# Mutating a minibinder against a deazaflavin-dependent oxidoreductase

The target is a nitroreductase family deazaflavin-dependent oxidoreductase from Actinomycetes.

Target sequence: METATPTARMTPKDRRATAIMRWVGPVHTALLRAVRGRAMWRFRGGDVVLLTHTGRRSGRQYTVPLLHLRDGEDVLVAASNGGVDAEPQWWLNLQDSPYAEIEIRGERRAVVAEAVPDAEHDELWQRFRAIGGMYDKYQAGVRRRITLVRLRPYRAR

Starting binder sequence: QDDEDMTLEQAIEKLIDLIEAYAAIAPIYEAVRRVTREAEASGEASEDDLDDLENFENFLQQILHFYAFEIEATYNLVQEKAAEAQ

Every structure and every effect on binding described here is a computed prediction, not a measurement.

## 1. D52Y and N58Y

In the starting binder's second helix, Asp52 touches target Met21, forms a salt bridge with Arg60 and hydrogen-bonds to Tyr62. Binder Asn58 hydrogen-bonds to the backbone of target Gln89 and Trp90. Is binding gained or reduced with D52Y and N58Y?

Prediction: Neither; it is about the same, and the start remains the running best. Tyr52 reaches target Val24 and His28, while Tyr58 lies against target Val64, Leu66, Asn81, Pro88 and Trp90. Target Arg60 loses its salt bridges to binder positions 48 and 52, so gains and losses may cancel.

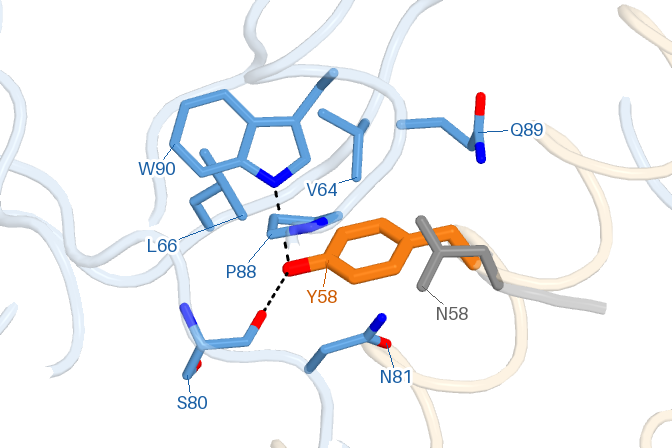
N58Y, with the old side chain in gray, the new one in orange and target residues including Val64, Gln89 and Trp90 in blue. The close-ups each come from a single predicted structure, whose polar contacts are dashed; the text goes by what most predictions agree on, which may be fewer bonds.

## 2. H65Q

Farther along the second helix, binder His65 rests against target Tyr138 and hydrogen-bonds to it. Does H65Q render the binder less effective at binding the target?

Prediction: No, more effective, and this variant becomes the running best. Gln65 touches target Gly82, binder Gln61 gains a hydrogen bond to the backbone of target Asn81, and binder Phe66 meets target Met40. The benefit may come from how the surrounding helix settles as much as from glutamine itself.

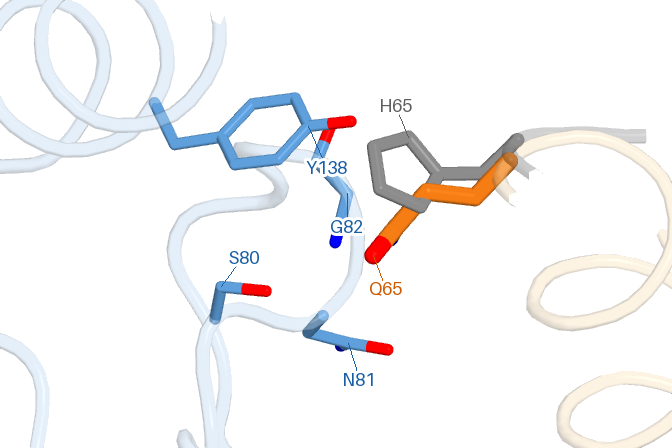
H65Q beside target Ser80, Asn81, Gly82 and Tyr138.

## 3. E54H

Binder Glu54, in the second helix, forms salt bridges with target Arg56 and Arg57 and touches Gln89. Which tag fits the E54H variant: better, worse or tie?

Prediction: Worse, so Glu54 stays. His54 keeps the Gln89 contact without the salt bridges, and binder Leu50 parts from target Arg57. A mostly uncharged histidine probably suits this arginine-rich loop less well than a carboxylate does.

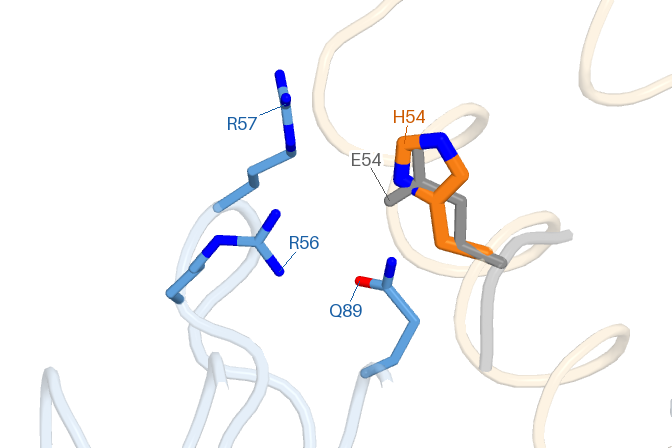
E54H with target Arg56, Arg57 and Gln89.

## 4. L18M and E54H

Binder Leu18, in the first helix, has no lasting contact with the target, while Glu54 pairs with target Arg56 and Arg57. Is combining L18M with E54H deleterious to binding?

Prediction: Yes, deleterious, and neither mutation is kept. Met18 also finds no lasting partner. His54 hydrogen-bonds to target Arg57, but the salt bridges from position 54 are gone, as is that from binder Glu47 to Arg57. Since E54H is unfavorable alone, the missing charge is the likely cause.

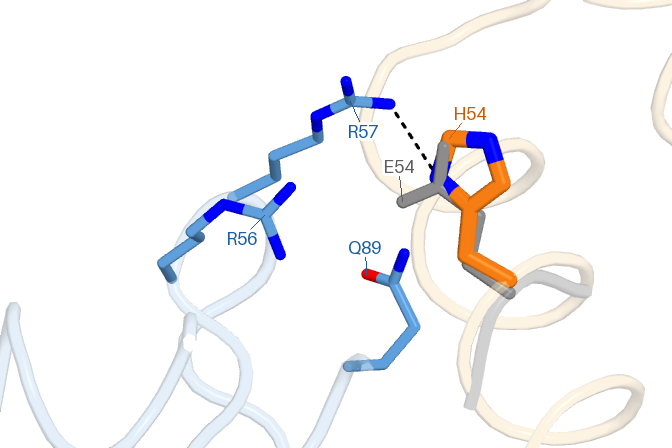
E54H in the double mutant, with target Arg56, Arg57 and Gln89.

## 5. E38D

Glu38, in the binder's first helix, makes a salt bridge with target Arg16. Could E38D weaken the interaction with the target?

Prediction: Unlikely; it should stay similar, and the running best is unchanged. The shorter aspartate loses Arg16, while binder Ile63 and Phe66 pick up target Trp41. Either the salt bridge contributes little or shifts elsewhere make up for it.

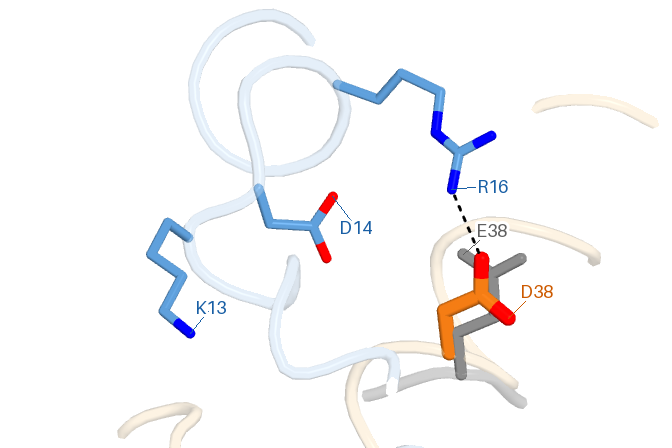
E38D near target Lys13, Asp14 and Arg16.

## 6. D52I

Binder Asp52 touches target Met21, pairs with Arg60 and hydrogen-bonds to Tyr62. Would the D52I variant bind more weakly than the running best, or more strongly?

Prediction: Probably neither; they are roughly equal, and Asp52 stays. Ile52 sits against target Met21, Val24 and Arg60, and its backbone hydrogen-bonds to Tyr62. Nonpolar contact seems able to stand in for the salt bridge at this partly hydrophobic spot.

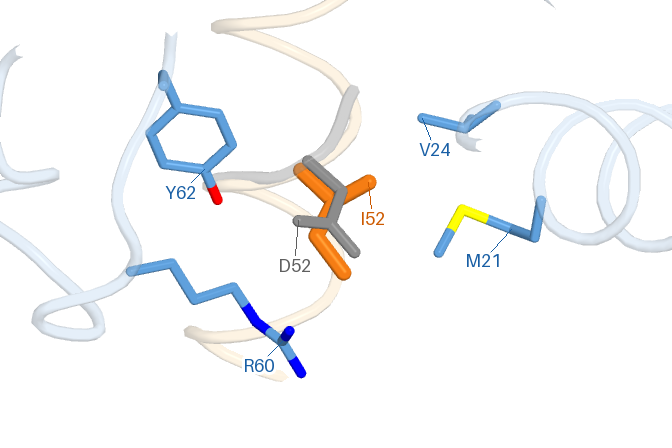
D52I among target Met21, Val24, Arg60 and Tyr62.

## 7. E70V

Binder Glu70, in the second helix, leans on target Phe43. Is binding gained or reduced with E70V?

Prediction: Neither; it is essentially unchanged, and the mutation is not kept. Val70 touches target Met40 instead, while binder Phe66 loses that same partner. A small hydrophobic side chain apparently just trades contacts.

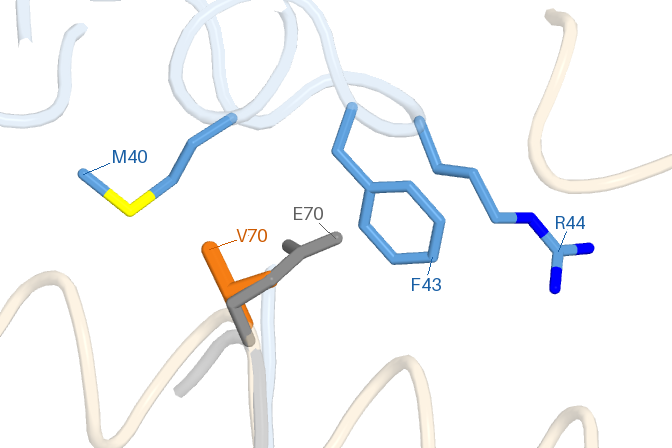
E70V with target Met40, Phe43 and Arg44.

## 8. Q65F and E70F

Binder Gln65 touches target Gly82, and binder Glu70 touches target Phe43. Do Q65F and E70F together make the binder less effective?

Prediction: No, about equally effective, so the running best stands. Phe65 meets target Tyr138, and Phe70 meets target Trp41 and Phe43. The added aromatic contacts bring no clear net benefit, and the effects of the two mutations cannot be separated.

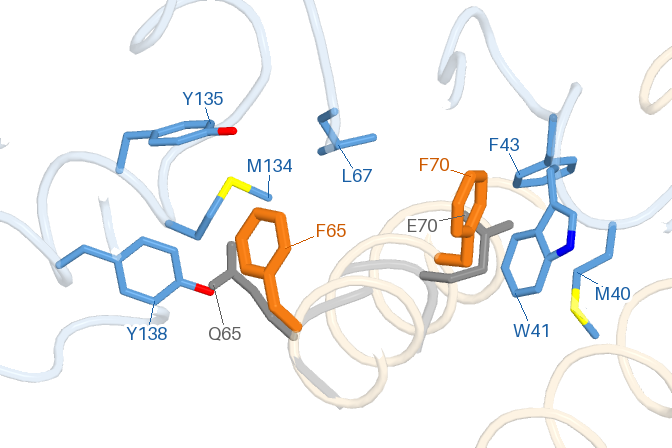
Q65F and E70F with target residues including Trp41, Phe43 and Tyr138.

## 9. D49E and F56Y

In the binder's second helix, Asp49 grazes target Met21, and Phe56 lies against target Val24, Val27 and His28. Is the variant with D49E and F56Y better, worse or a tie?

Prediction: A tie, and neither mutation is carried forward. Glu49 still only brushes Met21, while Tyr56 keeps Val24 and His28 and exchanges Val27 for target Tyr62. Retaining an acid and an aromatic ring probably preserves much the same fit.

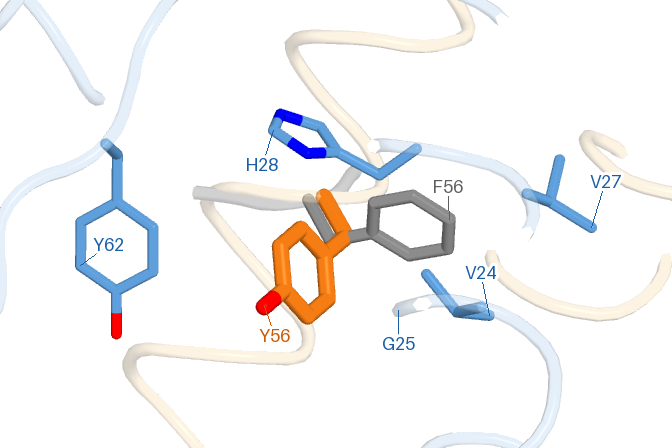
F56Y beside target Val24, Val27, His28 and Tyr62.

## 10. F66V and F69V

Binder Phe66 contacts target Met40, Val48, Leu66 and Leu67. A helical turn away, binder Phe69 contacts target Leu67, Met134 and Tyr138. Is the combination of F66V and F69V deleterious to binding?

Prediction: No; it is advantageous, and both mutations enter the running best. Val66 lightly touches target Val48, Pro65 and Leu67, and Val69 retains Leu67 and Met134. Binder Ala73 and Leu77 now reach target Arg44. Smaller side chains may let the helix sit more comfortably against the target, though neither mutation can be credited alone.

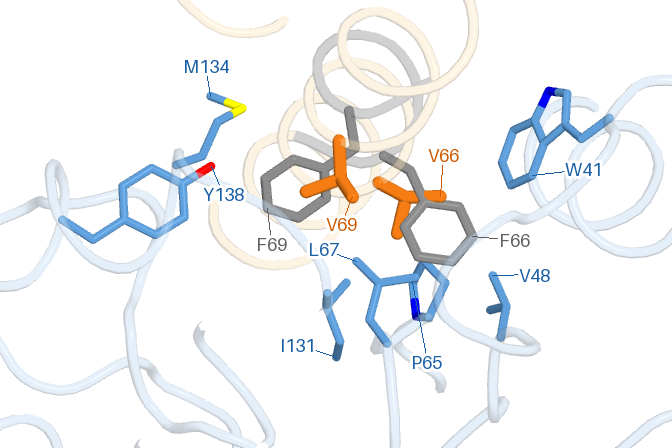
F66V and F69V with target residues including Val48, Pro65, Leu67 and Met134.

## 11. E70W

Next to the new valines, binder Glu70 still rests on target Phe43. Could E70W weaken the interaction?

Prediction: Unlikely; it should strengthen it, and this variant becomes the running best. Trp70 fits against target Arg38, Ala39, Phe43 and Val48 and hydrogen-bonds to the backbone of Gly46. Binder Asp3 also engages the target loop from Arg42 to Arg44, while binder Ala73 and Leu77 lose their recent contacts there. The indole probably suits this site by combining a broad nonpolar face with a hydrogen-bond donor.

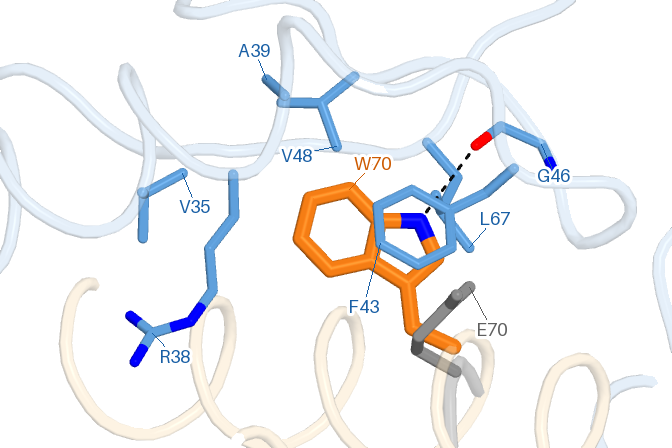
E70W among target Arg38, Ala39, Phe43, Gly46 and Val48.

## 12. E44P

Glu44, in the loop between the binder's helices, lies near target Asp14, another negative charge. Would the E44P variant bind more weakly than the running best, or more strongly?

Prediction: Probably neither; it is roughly equal and is not kept. Pro44 makes no persistent target contact, and binder Asp51 slips away from target Gly55. Removing the like charge brings no clear gain, suggesting that any repulsion is mild.

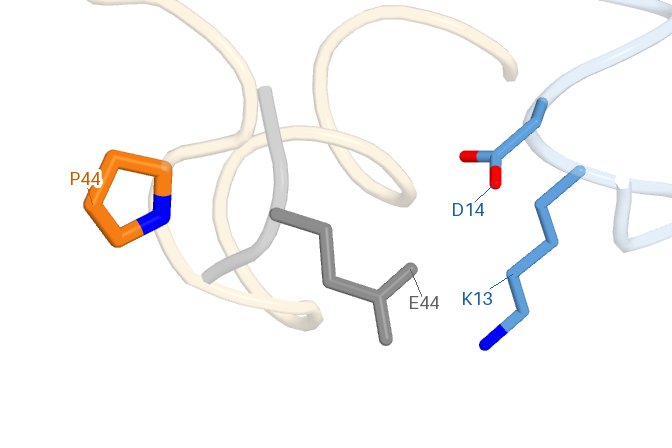
E44P near target Lys13 and Asp14.

## 13. W70L

Binder Trp70 touches target Arg38, Ala39, Phe43 and Val48 and hydrogen-bonds to Gly46. Is binding gained or reduced with W70L?

Prediction: Reduced, so Trp70 stays. Leu70 keeps only Phe43. Binder Asp3 loses its backbone hydrogen bond with target Arg42, and binder Asp17 its salt bridge with target Arg38. Hydrophobic character alone seems insufficient to replace the indole.

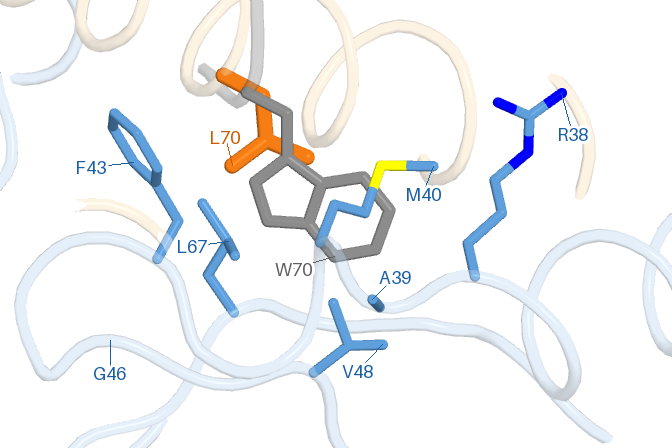
W70L with target Arg38, Ala39, Phe43, Gly46 and Val48.

## 14. D49E

In the running best, binder Asp49 sits against target Met21. Does D49E alone render the binder less effective?

Prediction: No, about equally effective, and Asp49 stays. Glu49 only skims Met21, while binder Val35 gains contact with target Arg16. The acid's length probably matters little where it has no charged partner.

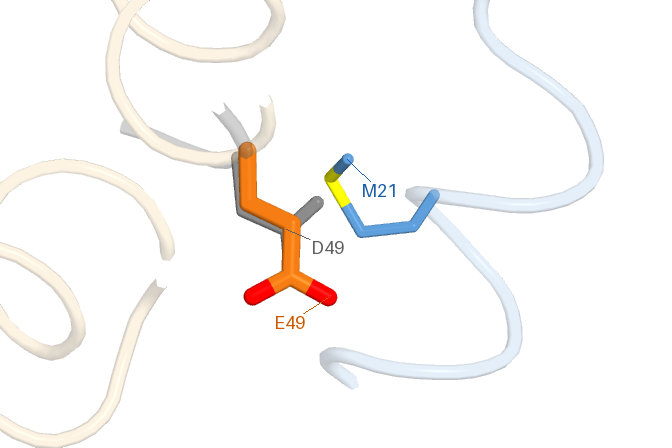
D49E beside target Met21.

## 15. W70F and E80Q

Binder Trp70 spans target Arg38, Ala39, Phe43, Gly46 and Val48. Binder Glu80, late in the second helix, forms a salt bridge with target Arg44. Which tag fits the variant with W70F and E80Q: better, worse or tie?

Prediction: Worse, and neither mutation is kept. Phe70 retains Phe43 and Val48 but cannot donate a hydrogen bond to Gly46, and Gln80 loses Arg44. Binder Asp2 and Asp3 also give up contacts with target Arg42. The W70L result makes the loss of tryptophan a plausible cause, but E80Q may contribute.

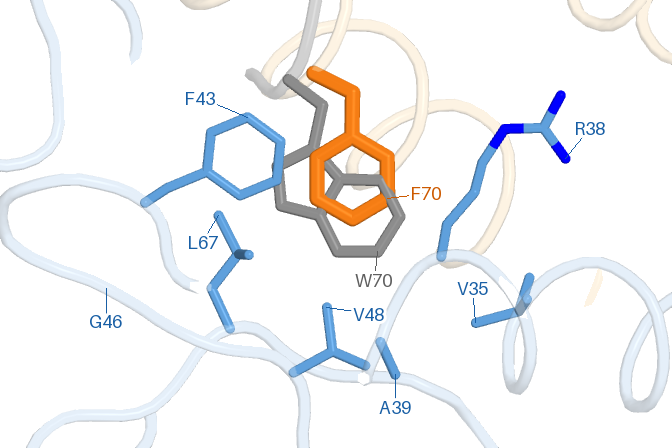
W70F with target Arg38, Ala39, Phe43, Gly46 and Val48.

## The overall best

Variant 11 ranks highest. It carries H65Q, F66V, F69V and E70W, has a confidently modelled interface, and is predicted to bind far better than the start.

Final binder sequence: QDDEDMTLEQAIEKLIDLIEAYAAIAPIYEAVRRVTREAEASGEASEDDLDDLENFENFLQQILQVYAVWIEATYNLVQEKAAEAQ

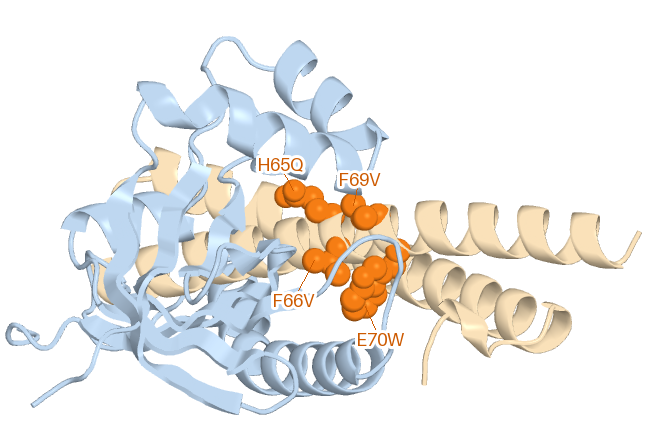
The final complex, with the target in pale blue, the binder in pale orange and the side chains changed by H65Q, F66V, F69V and E70W as orange spheres.

## What this target wants from a binder

The predictions favor an interface carried mainly by the binder's second helix. Its early turns are acidic, with Glu47, Asp48, Asp52 and Glu54 pairing with target Arg57 and Arg60. In the middle, binder Phe56 and Phe59 cover the target helix from Val24 to Leu32, although Phe59 is never varied.

Farther along, the predictions favor glutamine over histidine at binder position 65, and a pair of valines over phenylalanines at 66 and 69. Alongside those valines they favor tryptophan at 70, which lies against target Phe43 and Val48 while hydrogen-bonding to Gly46.

The changes to avoid, on these predictions, are histidine in place of the acid at binder position 54, leucine in place of Trp70, and W70F combined with E80Q. The substitutions tried at binder positions 38, 44, 49, 52, 56 and 58, some only in pairs, leave expected binding about the same, so a new contact is not in itself a sign of a better design.